The target was a protein-tyrosine phosphatase from Barrientosiimonas, possibly a single domain of it.

Target sequence: MPTLLFVCEGNVCRSPFAELLARSLVGGSEWQFRSAGLGALAGSAMDPLMAEQLTRRGGDPTGFVARQLTPSLAREADLVVTMQRTQRERVIEDFPARASVTLTLGQLARTLERLPSGEAGPDLAGAIRRHRAGVRPEEDIADPMGKGPEAARACARALDADVRRVVAGLTASRSRSGPA

Starting minibinder, 74 residues: MEIEEAIKYLTGLDAKVKRKGNTAYALVKNKKGKYVKLPEGVYHDLHIAIRLKFVETDKEYRESMSELIREIVK

This is the structural model for those sequences.
Amino acid sequence: MPTLLFVCEGNVCRSPFAELLARSLVGGSEWQFRSAGLGALAGSAMDPLMAEQLTRRGGDPTGFVARQLTPSLAREADLVVTMQRTQRERVIEDFPARASVTLTLGQLARTLERLPSGEAGPDLAGAIRRHRAGVRPEEDIADPMGKGPEAARACARALDADVRRVVAGLTASRSRSGPA
Amino acid sequence: MEIEEAIKYLTGLDAKVKRKGNTAYALVKNKKGKYVKLPEGVYHDLHIAIRLKFVETDKEYRESMSELIREIVK
């Protein structure tokens, strides 16, 4: 089962929202969604303001526990998806062998939407690697932590938009990911 | 090192960097003698790898990126 690993800094705001929203949108699909943090608040629950935004959208924050990104998590993932360009560079710096499957969320969304007809098929991760778009600064999603309910709402809207684009690309009938 | 040198080191293939307006891209000469453009994301990642010295120092990165570029340009 192919795995998409969302990564942010604390694993309490952005990457848990993305993980749990994607899981709720897909249901019982072939994709597994997970998340971790580059400097995680390990053991913490999801940020309450972001959890409220997730619940409004049909996601379930119950039982979420923040965790640190580890070498085994990075190696096991078929795609590593960060919220900001600087986070992507930090993942690449820490795990150089994962460079070709590490993208920002916006970069992944655009790559999926631009895949040439007939390129997807059973090796979606390979197609993403071969056709990946460049990064864009305006697609970075800022950390909402500690900035109040309006920052949480704006962050949730941005994540919601991009996660839906990604899920649409992953669940198209031509999508199958994973090494075999 | 420069992008052309990195591509040569990784793949053995000749490459040219071209400018178009405020952007740049790489053309890589495949085994058939045809120049193929690298996707923007691959081009940008080569800059990261050069800055972080992975081209010279990380064997798994080199093997992975060599395979990827060869597949793209074949």

All structures and outcomes here were computed, not measured, with each effect judged by comparing predicted interfaces.

The first variant, I48R, changed a residue in the binder's second helix that rested against the target's Glu89. It was predicted to bind far more weakly than the starting design, which remained the reference. No reliable complex emerged. Arginine might have paired with the glutamate, but the site probably suited a compact, nonpolar side chain better.

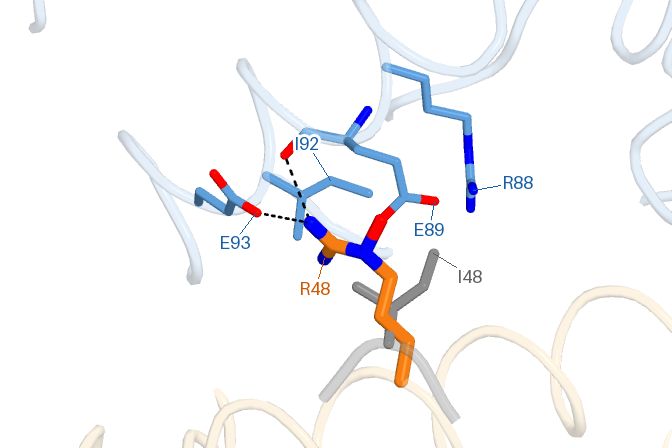
I48R beside the target's Arg88, Glu89, Ile92 and Glu93, with the old side chain gray, the new one orange and target residues blue. Here and below, any dashes link polar atoms that lie close in one sampled model; the discussion ignores those that don't recur across predictions.

F54Y added a hydroxyl to a binder loop residue lying against the target's Ile92, Glu93 and Pro96. Computed binding went down. The tyrosine hydrogen-bonded to the backbone of Glu93 but left Ile92, which the binder's Ile48 now reached. The longer side chain may have fitted less well despite its new bond.

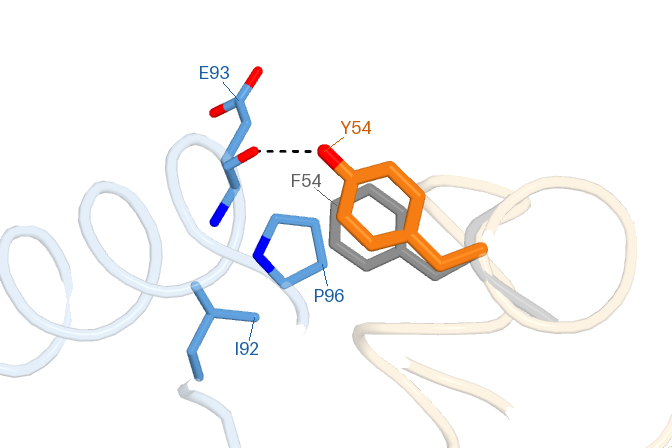
F54Y with the target's Ile92, Glu93 and Pro96.

M65K/I72L altered the binder's third helix, where Met65 grazed the target's Arg132 and Ile72 leaned on its Arg130. The predicted effect was strongly negative, and the binder could not be placed with confidence. A positive charge near arginine or a reshaped side chain at 72 could each have been responsible.

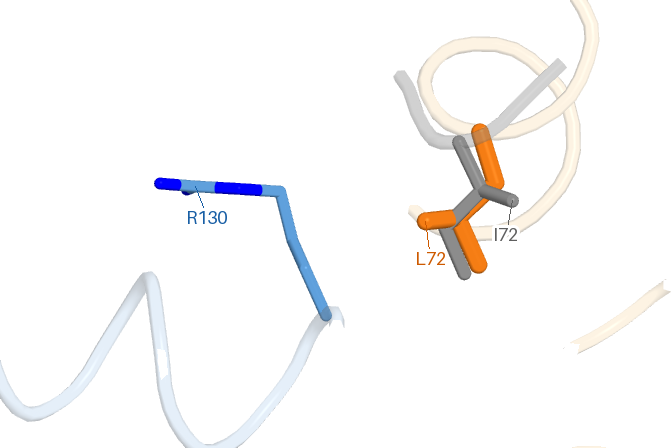
I72L, one edit of the pair, beside the target's Arg130.

In the same helix, E60P replaced a glutamate that only brushed the target's Ala97. This was predicted to weaken binding. The faint contact survived, so the cause may have been proline's tendency to disturb a helical backbone.

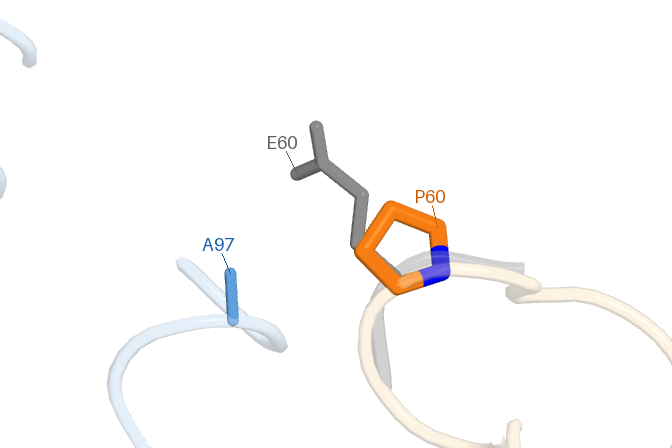
E60P near the target's Ala97.

E71R reversed the charge of a third-helix residue set against the target's Arg130. Computed binding fell sharply, leaving no trustworthy arrangement of the two chains. Repulsion from the target's Arg129 and Arg130 was a plausible cause.

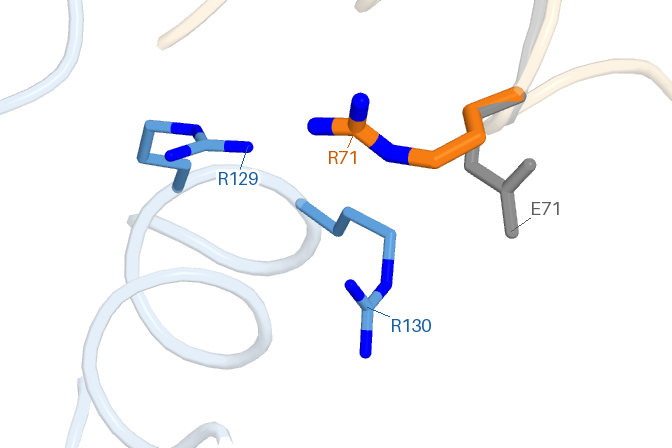
E71R laid onto the earlier design's pose, with the target's Arg129 and Arg130.

G41D gave a side chain to a second-helix glycine whose backbone hydrogen-bonded to the backbone of the target's Arg132. The edit was predicted to weaken binding greatly, and the docking became uncertain. Even with arginines nearby, there was probably no room for aspartate where the backbones came so close.

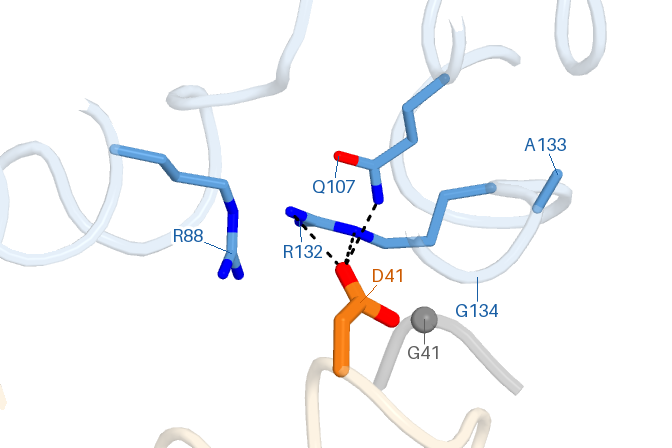
G41D amid the target's Arg88, Gln107, Arg132, Ala133 and Gly134.

P39Y/R51N changed a loop proline touching the target's His131 and a second-helix arginine forming a salt bridge with its Glu89. The pair was predicted to bind much more weakly, with no dependable binding geometry. Losing either the rigid proline or the charge pair might have explained it.

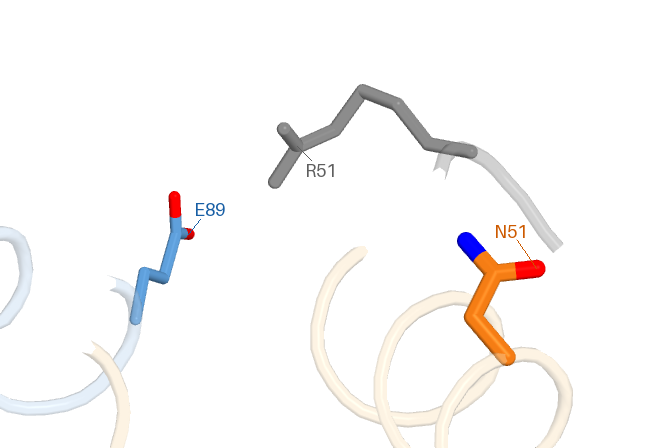
R51N, one edit of the pair, laid onto the earlier design's pose near the target's Glu89.

R51L, on its own, replaced that same partner of the target's Glu89 with a nonpolar residue. Computed binding dropped steeply. Leucine found no lasting contact, and the binder's Ile48 also lost touch with Glu89. The salt bridge, which neither leucine nor asparagine could form, seemed to hold this part of the helix in place.

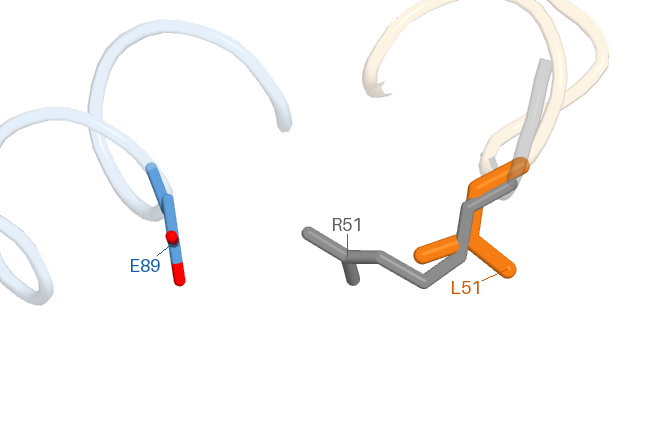
R51L opposite the target's Glu89.

I72V trimmed one carbon from the binder residue leaning on the target's Arg130. The predicted effect was large and negative. Valine hardly reached Arg130, and the binder's Pro39 lost the target's His131, although Ile48 picked up the target's Ile92. Isoleucine's reach and shape apparently helped seat the binder.

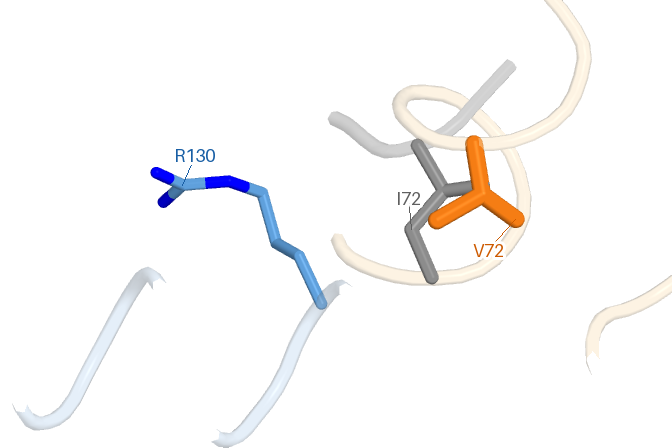
I72V beside the target's Arg130.

L68V shortened a third-helix residue nestled against the target's Arg129 and Arg130. Predicted binding was essentially unchanged, and the edit was not kept. Valine held Arg129 but let go of Arg130. New contacts from the binder's Val42 to the target's Arg132, and from Ile48 to the target's Ile92, may have compensated.

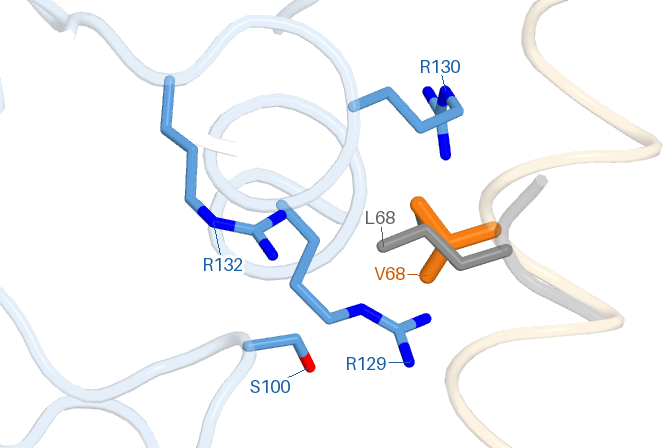
L68V with the target's Ser100, Arg129, Arg130 and Arg132.

E40L removed a second-helix glutamate that touched the target's Gly134 and formed a salt bridge with its Arg136. This variant was predicted to bind far more weakly, and no convincing complex formed. Leucine presumably offered little to an exposed, positively charged loop.

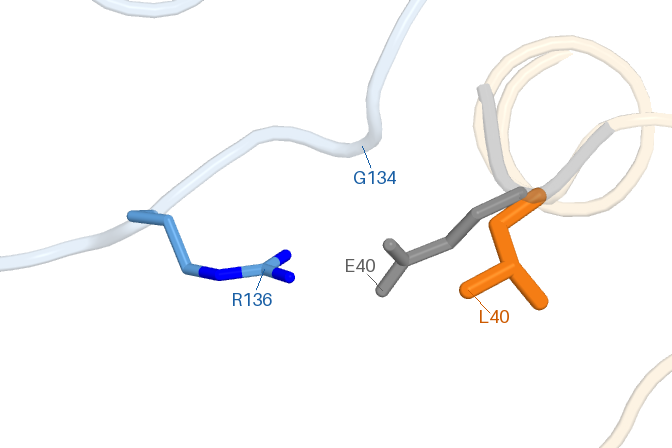
E40L laid onto the earlier design's pose, with the target's Gly134 and Arg136.

E40D/L68M shortened that glutamate while keeping its charge, and put a flexible methionine where leucine met the target's Arg129 and Arg130. Computed binding went down heavily. Asp40 lost the salt bridge and merely skimmed the target's Arg132, Ala133 and Gly134, while Met68 traded Arg130 for the target's Ser100. Position 40 may have needed length as well as charge, but the edits could not be separated.

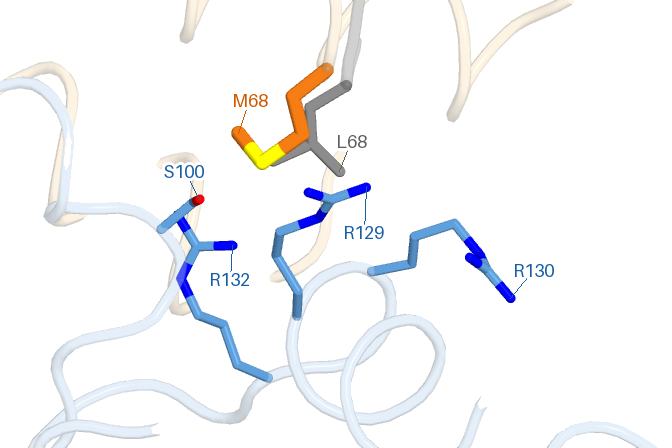
L68M, one edit of the pair, with the target's Ser100, Arg129, Arg130 and Arg132.

L68Y placed an aromatic ring at the same contact with the target's Arg129 and Arg130. It was predicted to weaken binding severely, and the binder's position became unreliable. Since valine had been tolerated, excess bulk was the likely problem.

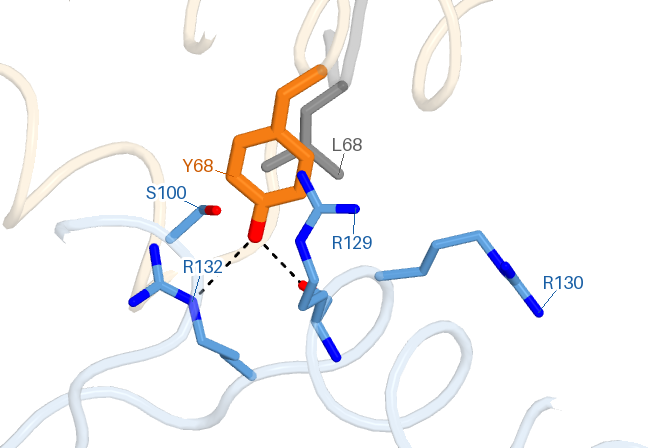
L68Y among the target's Ser100, Arg129, Arg130 and Arg132.

F54H/S64T changed the loop phenylalanine over the target's Ile92, Glu93 and Pro96, along with a third-helix serine lightly touching its Ala97 and Ser100. The pair was predicted to strengthen binding and became the reference. His54 kept the ring's partners, Thr64 brushed the target's Ala97 and Arg129, and the binder's Glu60 settled onto Ala97. A smaller polar ring may have suited this partly acidic patch, though neither edit could be credited alone.

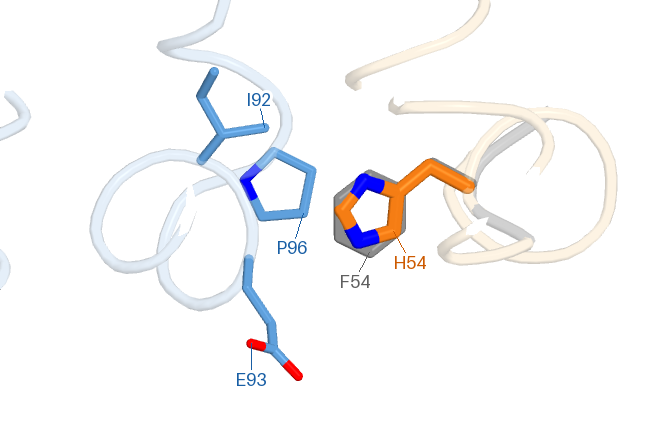
F54H, one edit of the pair, with the target's Ile92, Glu93 and Pro96.

L52F/D58Y put aromatic rings in place of a second-helix leucine touching the target's Glu93 and a loop aspartate touching its Pro96. The predicted effect was strongly negative, with no credible docking. Either ring might have crowded the target's helical surface.

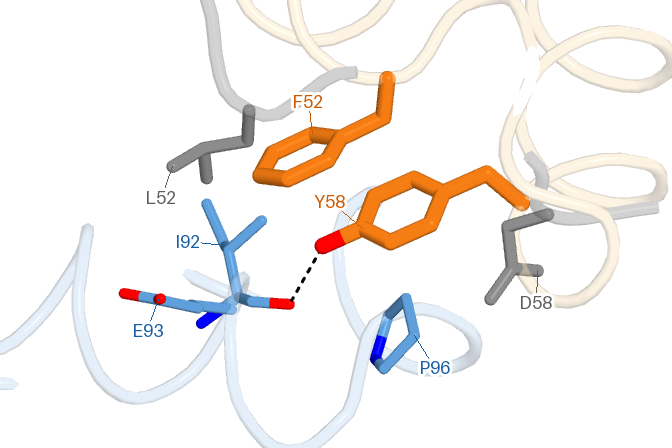
L52F/D58Y beside the target's Ile92, Glu93 and Pro96.

V42T exchanged a methyl for a hydroxyl on a second-helix residue in slight contact with the target's Arg129 and Arg132. Computed binding went up, and the edit joined the reference. The contacts stayed just as slight and did not explain the gain, though a polar group may have been more comfortable near the arginines.

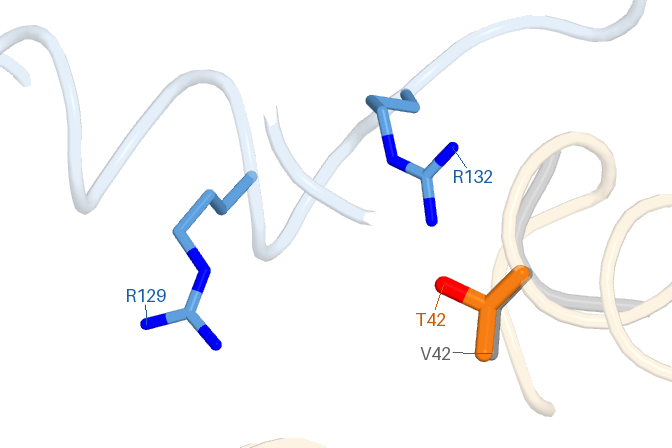
V42T near the target's Arg129 and Arg132.

Y61F removed the hydroxyl from a third-helix ring resting on the target's Pro96. The variant was predicted to bind about as tightly as the reference and was not adopted. Phenylalanine kept that contact, and the binder's Asp45 gained one with the target's Ala99. The hydroxyl appeared dispensable.

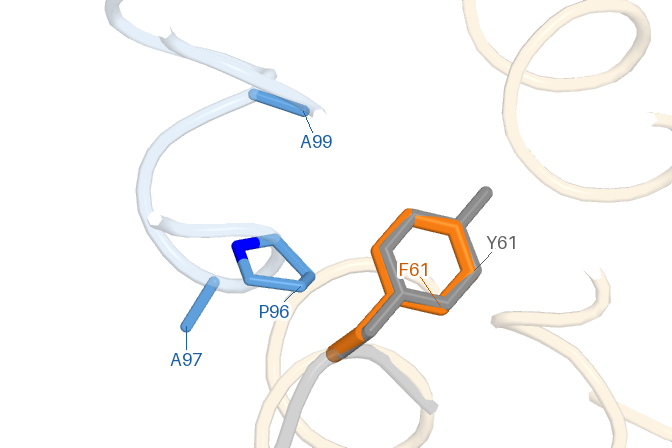
Y61F with the target's Pro96, Ala97 and Ala99.

H44E introduced an acid in the binder's second helix, where histidine lay against the target's Val135. This variant was predicted to bind more tightly and became the reference. Glutamate touched the target's Gly134 and hydrogen-bonded to the backbone of Val135. That bond, and a negative charge beside an arginine-rich loop, probably helped.

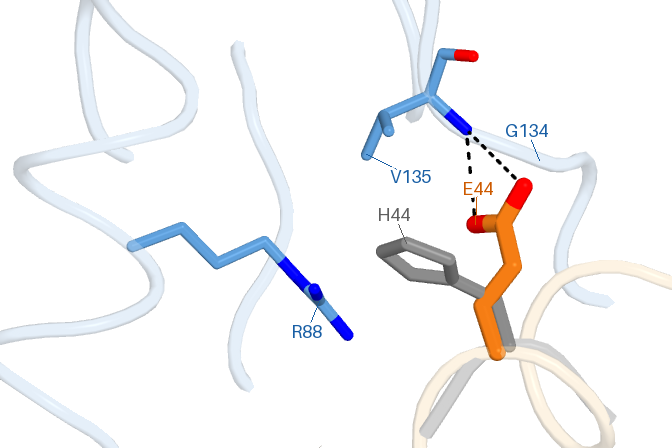
H44E with the target's Arg88, Gly134 and Val135.

The best design thus carried V42T/H44E/F54H/S64T. It had a confidently modelled interface and was predicted to bind far more tightly than the start.

Final sequence: MEIEEAIKYLTGLDAKVKRKGNTAYALVKNKKGKYVKLPEGTYEDLHIAIRLKHVETDKEYRETMSELIREIVK

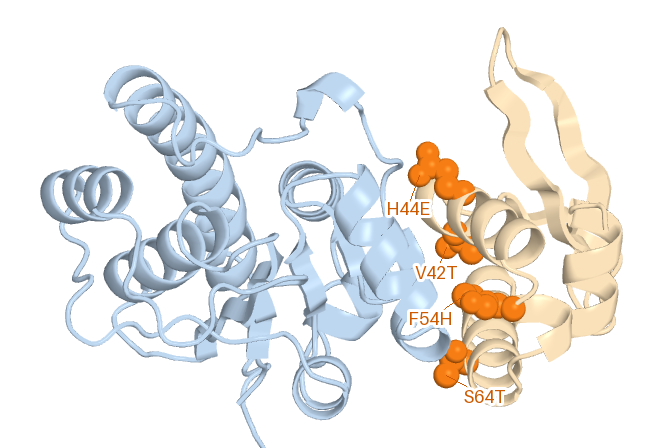
The whole final complex, with the target pale blue, the binder pale orange and the side chains that differ from the start as orange spheres.

Along the target's loop from Arg132 to Arg136, the predictions favored a close, polar fit. That meant glycine at binder position 41 for the backbone hydrogen bond, threonine at 42, and glutamates at 40 and 44, although Glu40 no longer showed its salt bridge in the final model. The binder's Pro39 against the target's His131, and its Asp45 paired with the target's Arg88 and Arg132, persisted but were never edited alone.

On the target's surface from Glu89 to Ala97, the predictions favored arginine at binder position 51 to pair with Glu89, isoleucine at 48, and rings at 54 and 61 against Pro96. Histidine at 54 was favored together with threonine at 64, while tyrosine and phenylalanine served about equally at 61. Against the target's Arg129 and Arg130, they favored leucine or valine at binder position 68, glutamate at 71 and full-length isoleucine at 72.

The predictions argued against arginine at 48 or 71, loss of the charge at 40 or 51, aspartate at 41, proline at 60, valine at 72, tyrosine at 54 or 68, and added rings at 52 and 58 together. Overall, they favored modest polar adjustments that preserved the binder's close fit.